The arginine repressor of Prosthecochloris aestuarii poses a problem of mixed chemistry. The site considered here is largely helical, with nonpolar side chains and glycines lying among acidic and basic residues. A binder has to cover the nonpolar surface while leaving the charged groups either paired or in water.

The target sequence is: MGKQLRQMKIKEILHNHDVGNQNDLIRLLDKAGIEVAQATLSRDCTELGIIRSRTHQGFRLVLPEDSPGQIIRGLVGMEVQSISSNETAIVIKTLPGRAHGVASFLDQLKDIAILGTIAGDDTVLVIPLSIKDIASIIHDIQSNLSQT

The starting design, a minibinder of 72 residues, is: QYSSNAKLFYRFVRYLIRNENFSEFDARYAADFMFRKFGLKVDDKIPDEEVARLVKSMLRRLIRLIRRRRRQ

Structure prediction before any mutation:
Amino acid sequence: MGKQLRQMKIKEILHNHDVGNQNDLIRLLDKAGIEVAQATLSRDCTELGIIRSRTHQGFRLVLPEDSPGQIIRGLVGMEVQSISSNETAIVIKTLPGRAHGVASFLDQLKDIAILGTIAGDDTVLVIPLSIKDIASIIHDIQSNLSQT
Amino acid sequence: QYSSNAKLFYRFVRYLIRNENFSEFDARYAADFMFRKFGLKVDDKIPDEEVARLVKSMLRRLIRLIRRRRRQ
Repeated sequence: MGKQLRQMKIKEILHNHDVGNQNDLIRLLDKAGIEVAQATLSRDCTELGIIRSRTHQGFRLVLPEDSPGQIIRGLVGMEVQSISSNETAIVIKTLPGRAHGVASFLDQLKDIAILGTIAGDDTVLVIPLSIKDIASIIHDIQSNLSQT
Repeated sequence: QYSSNAKLFYRFVRYLIRNENFSEFDARYAADFMFRKFGLKVDDKIPDEEVARLVKSMLRRLIRLIRRRRRQ
């Protein structure tokens, strides 16, 4: 049983079940025909970026793509309809009434070369720090909205 | 005792921060999304026991929505 196949099954289990701890994950893996020692699973979780998240019922194992930040990027992606630019500015079209939320998301991003934003109802005007940065800003926005 | 939908919004935000490790910004974004998606009305009166149940229902729906999108 190869490491790659084991780690793919771990992700599948975590996508389909709420798993509270590594012991429960070991049991679910065993039911799927994969025996794994706790030390090996702990290393797998570290390599996969799996974190323990606190809930009112204890802890839940969370894949990095299910972290709060990635959840929000997914939601923003659902509300952005298009990203375009001319030589001086970037225009983002959003669902009706959502431009303010999307602009606020952009304003709180770190390491993005945005001077500022103006939001209407369905349109965000993004003002770059420099027009030379427009292509990189569009790439960074698209990367923040991608669910990889 | 009864609460408005504004209190439901605040309770959902607080729940996400305390129980799901959301930042304040992320929690408010998610709450605004869910309120808009489900057409929740501000003026509705909601018993306090229903607020707790609705918060949990909204969380389950949010998680299900994100997980389903990723499978597609």

All structures and binding outcomes described here are predictions, untested by experiment.

In the starting complex, the binder's second and third helices lie against target I71, I72, L75 and M78, while its first helix and the following loop reach target R60 and P68. Each variant adds a mutation to the working design, meaning the best design so far, and is compared with it.

## Variant 1: F33I

In this model, F33I appears to leave the binder far worse at binding the target. F33, in the binder's second helix, rests against target L75, M78 and E79, whereas the isoleucine variant cannot be placed reliably on the target. A smaller, β-branched side chain probably cannot replace the broad ring, and phenylalanine stays.

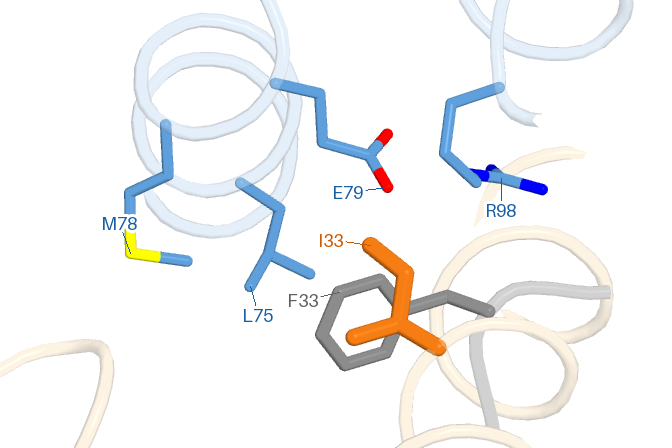
F33I is shown with target L75, M78, E79 and R98, with the old side chain gray, the new one orange and the target residues blue. Each close-up shows one of several predicted models, with close polar atoms joined by dashes; the discussion ignores those that don't recur across predictions.

## Variant 2: E20I

E20I gives predicted binding that is probably indistinguishable from that of the working design. The first-helix glutamate forms a salt bridge with target R60, and isoleucine leans against the same arginine. Added packing, including binder R18 against target H56, may offset the lost charge pair. The mutation is not kept.

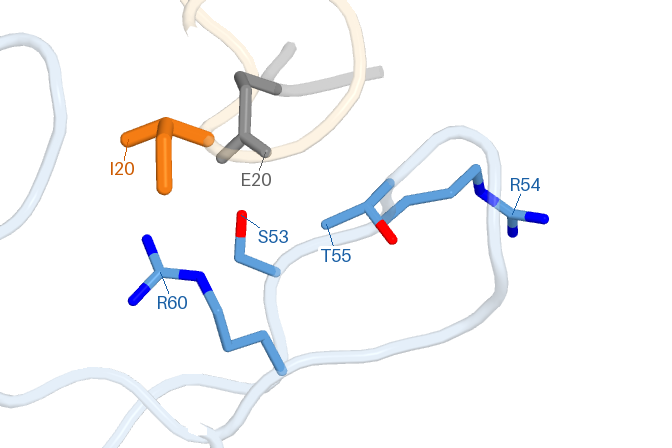
E20I is shown with target S53, R54, T55 and R60.

## Variant 3: N21G

Binding is evaluated for N21G, which is predicted to help. The binder's loop asparagine only grazes target S53, R54 and P68, and glycine retains just a faint contact with P68. Elsewhere, binder R36 and K56 gain salt bridges to target E79 and D18, respectively, and binder I63 meets target D66. Binder F33 loses target E79, and binder R70 loses its packing with target E65 and its salt bridge to target D66.

Glycine allows unusual backbone angles, so the loop may let the helices settle differently. N21G enters the working design.

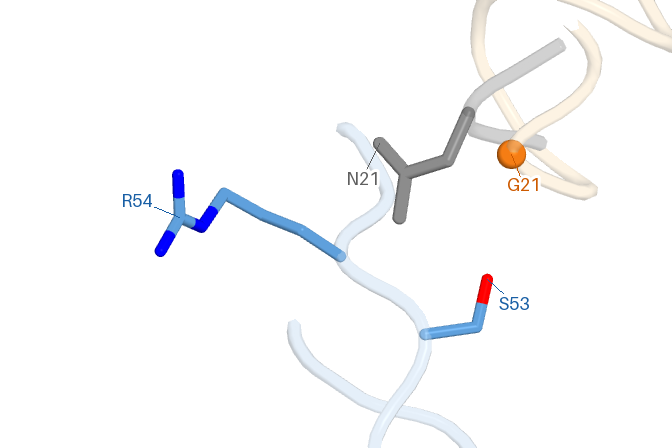
N21G is shown beside target S53 and R54.

## Variant 4: I66M

Following I66M, predicted binding to the target is reduced. In the third helix, isoleucine covers target I71, G74 and L75; methionine reaches M78 but gives up I71. Binder I63 also loses target D66, although binder F33 and R70 recover earlier contacts. The flexible, unbranched chain may fit less snugly near target I71, and it is not adopted.

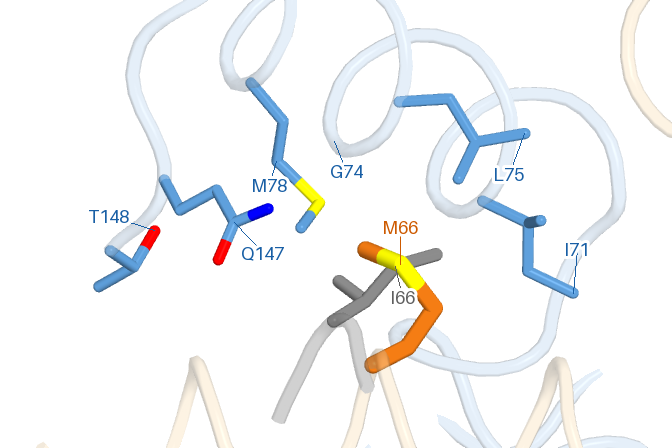
I66M is shown among target I71, G74, L75 and M78.

## Variant 5: R69P

In this model, R69P appears to leave binding no better or worse. The binder's arginine lies against target M78, while proline makes no lasting contact. Proline usually disrupts helices, but so near the end of the third helix there may be little to disturb. The working design is unchanged.

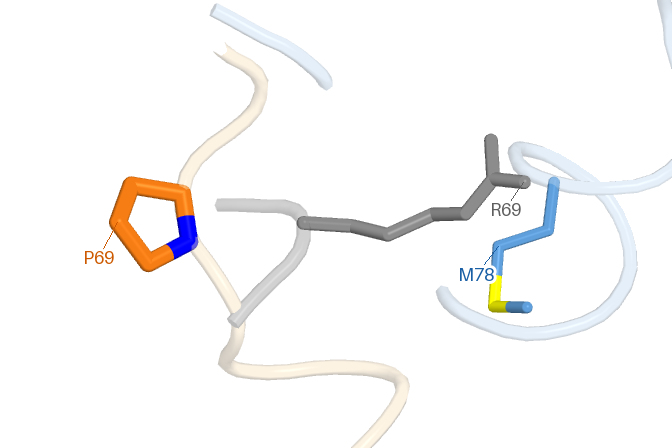
R69P is shown next to target M78.

## Variant 6: R70L

With R70L, modelled binding is probably on a par with the working design. This third-helix arginine now only skims target G74, L145 and Q147, and leucine is similarly loose against Q147 and T148. Neither side chain seems buried enough to matter, and arginine remains.

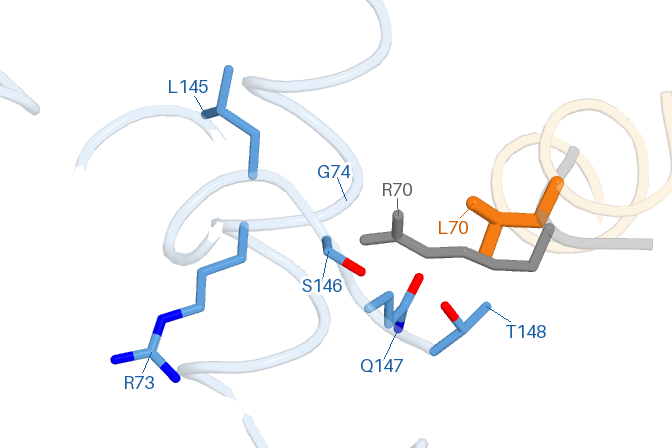
R70L is shown near target G74, L145, Q147 and T148.

## Variant 7: A30L

Evaluation of A30L predicts that it neither helps nor hurts binding. Alanine and leucine alike, in the second helix, only brush target I72 and L75. Other contacts shift both ways: binder L62 gains target M78, for example, while binder Y29 loses target I72. The extra bulk apparently brings no net benefit and is set aside.

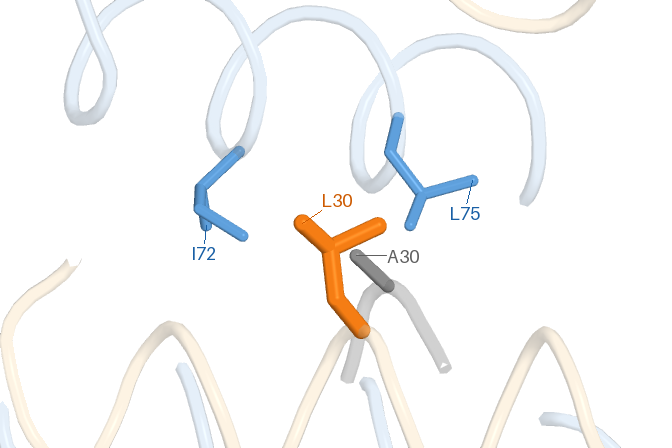
A30L is shown with target I72 and L75.

## Variant 8: I63K

After I63K, computed binding is weaker. The third-helix isoleucine sits against target D66 and I71, but lysine keeps only I71, despite a charge that could complement the aspartate. The salt bridges from binder R36 and K56 also disappear, and new contacts elsewhere seem not to compensate. Nonpolar packing appears more useful here than positive charge, so isoleucine stays.

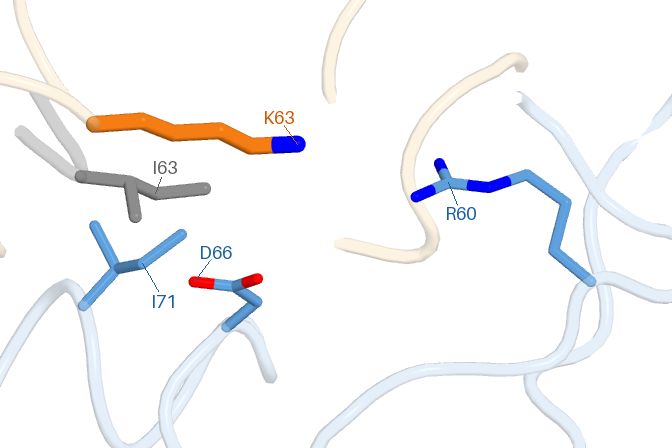
I63K is shown with target R60, D66 and I71.

## Variant 9: D26Q

In this model, D26Q appears to make the binder better at binding the target. Aspartate, in the second helix, contacts target I72; glutamine keeps that contact and extends to P68. Binder F33 also regains target E79. A longer, neutral side chain plausibly suits this nonpolar patch because an amide costs less to remove from water than a carboxylate. D26Q joins N21G in the working design.

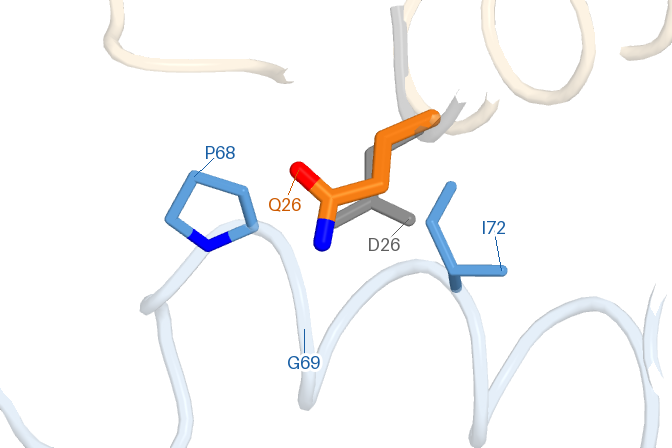
D26Q is shown beside target P68, G69 and I72.

## Variant 10: I66L

For I66L, predicted affinity is probably no different from that of the working design. Binder I66 now touches target I71, G74, L75 and M78, and leucine covers the same residues. Unlike methionine, it preserves the I71 contact, which suggests that either branched isomer fits this surface. Isoleucine is retained.

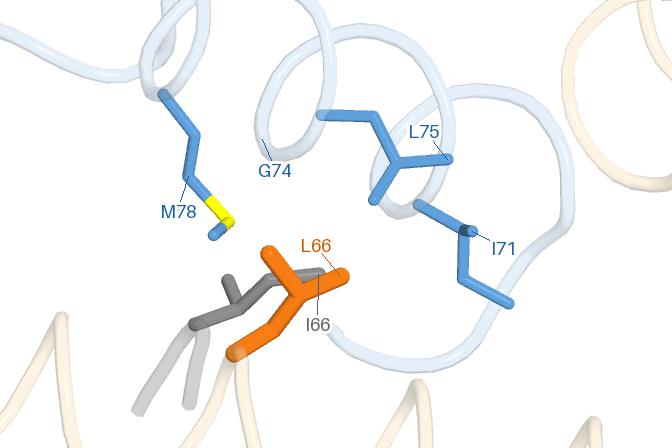
I66L is shown among target I71, G74, L75 and M78.

## Variant 11: R18E

Binding is computed for R18E, which neither helps nor hurts. The first-helix arginine scarcely reaches target H56, and glutamate has no persistent partner. Although binder Y29 loses some packing with target E79, the charge reversal seems tolerated, probably because the position is peripheral. It is not carried forward.

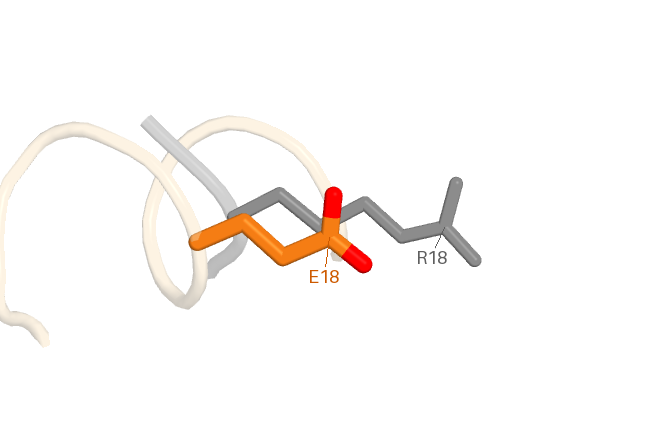
R18E is shown with no target residue close enough to draw.

## Variant 12: R69Y

Following R69Y, predicted binding is essentially unaltered. Binder R69 now lies along target G77 and M78 and hydrogen-bonds to the G77 backbone. Tyrosine reproduces these interactions, and binder N19 gains a hydrogen bond to the backbone of target H56 without evident benefit. Since proline is also tolerated, position 69 probably contributes little. Arginine stays.

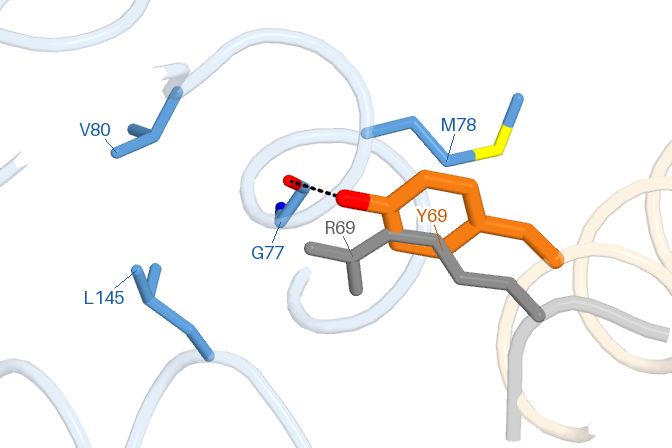
R69Y is shown with target G77, M78, V80 and L145.

## Variant 13: F22V

In this model, F22V appears to weaken binding greatly. Both phenylalanine and valine touch target P68 from the binder's loop, so the local contacts do not explain so large an effect. Farther away, binder K56 loses its salt bridge to target D18, and binder I63 parts from target D66. The ring may brace the loop and so orient the helices. The working design keeps F22.

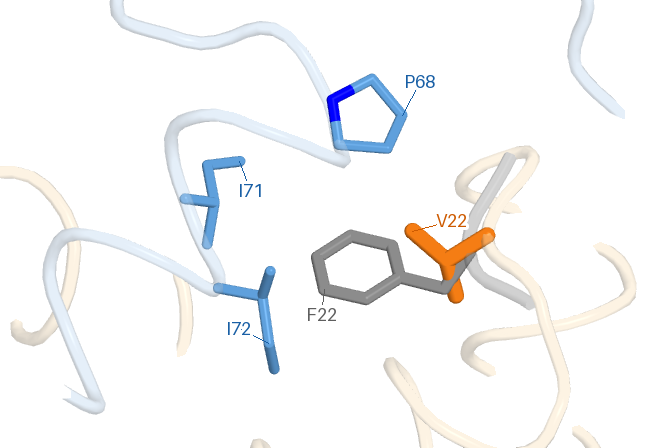
F22V is shown beside target P68, I71 and I72.

## Variant 14: R18L

R18L probably matches the working design in predicted binding. Leucine makes only glancing contact with target T55 and H56, much as arginine does with H56. Positive, negative and nonpolar side chains thus fare alike at binder position 18, and the mutation is not kept.

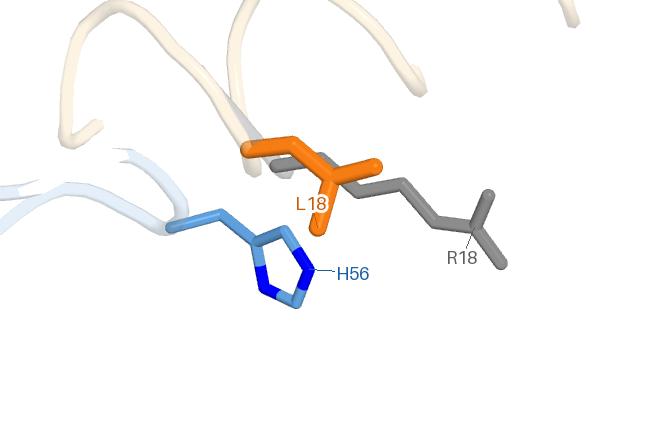
R18L is shown near target H56.

## Variant 15: D44E

When D44E is evaluated, it neither helps nor hurts modelled binding. Neither acid engages the target consistently from this binder loop, so an extra methylene presumably has nothing to act on. Aspartate remains.

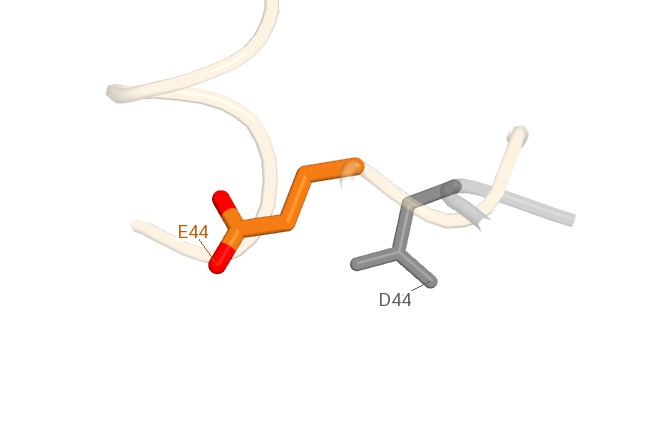
D44E is shown without target residues, none being near enough to draw.

## Variant 16: R69W

After R69W, expected binding is about the same. Tryptophan still rests on target G77 and M78 but lacks arginine's hydrogen bond to the G77 backbone, while binder L65 takes over from binder I66 against target M78. That hydrogen bond therefore seems dispensable. The working design is unchanged.

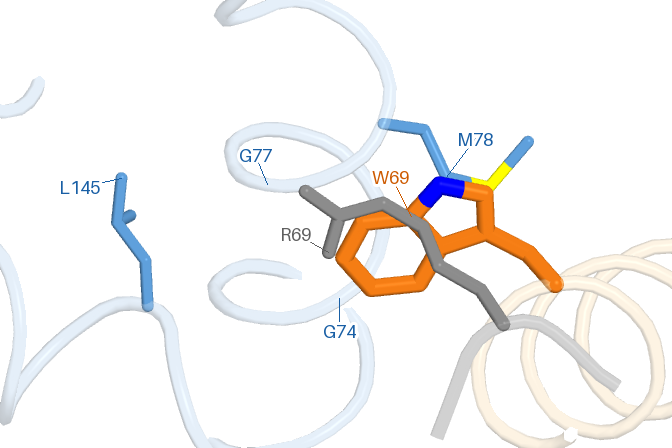
R69W is shown with target G74, G77, M78 and L145.

## The resulting design and the demands of the site

The best design overall carries N21G+D26Q and is predicted to bind far better than the starting design, with a confidently modelled interface.

Its sequence is: QYSSNAKLFYRFVRYLIRNEGFSEFQARYAADFMFRKFGLKVDDKIPDEEVARLVKSMLRRLIRLIRRRRRQ

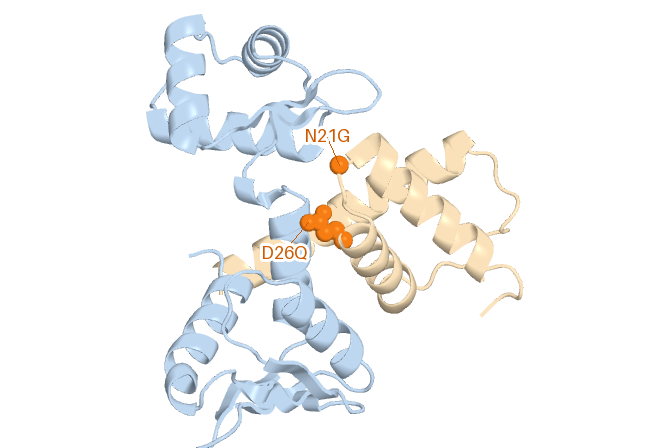
The whole final complex is shown with the target pale blue, the binder pale orange and the mutated positions, N21G+D26Q, as orange spheres.

The predictions favor a nonpolar core over target I71, I72, L75 and M78. On the binder, this means phenylalanine at 33, isoleucine at 63, and isoleucine or leucine at 66. Binder F25, Y29 and L62 extend the packed surface, although no variant tests them. Near target P68, the preference is for phenylalanine at binder position 22, flexible glycine at 21 and neutral glutamine at 26.

Around this core, binder E20, D32, R36, K56 and R67 pair with target R60, R98, E79, D18 and D66, respectively. Only the first of these pairs is probed directly, and it appears replaceable. Binder positions 18, 30, 44, 69 and 70 tolerate the mutations tried without gaining from them. The predictions argue against replacing the binder's rings at 22 and 33 with smaller branched side chains, using methionine at 66, or placing a charge against nonpolar target surface, as with aspartate at 26 or lysine at 63.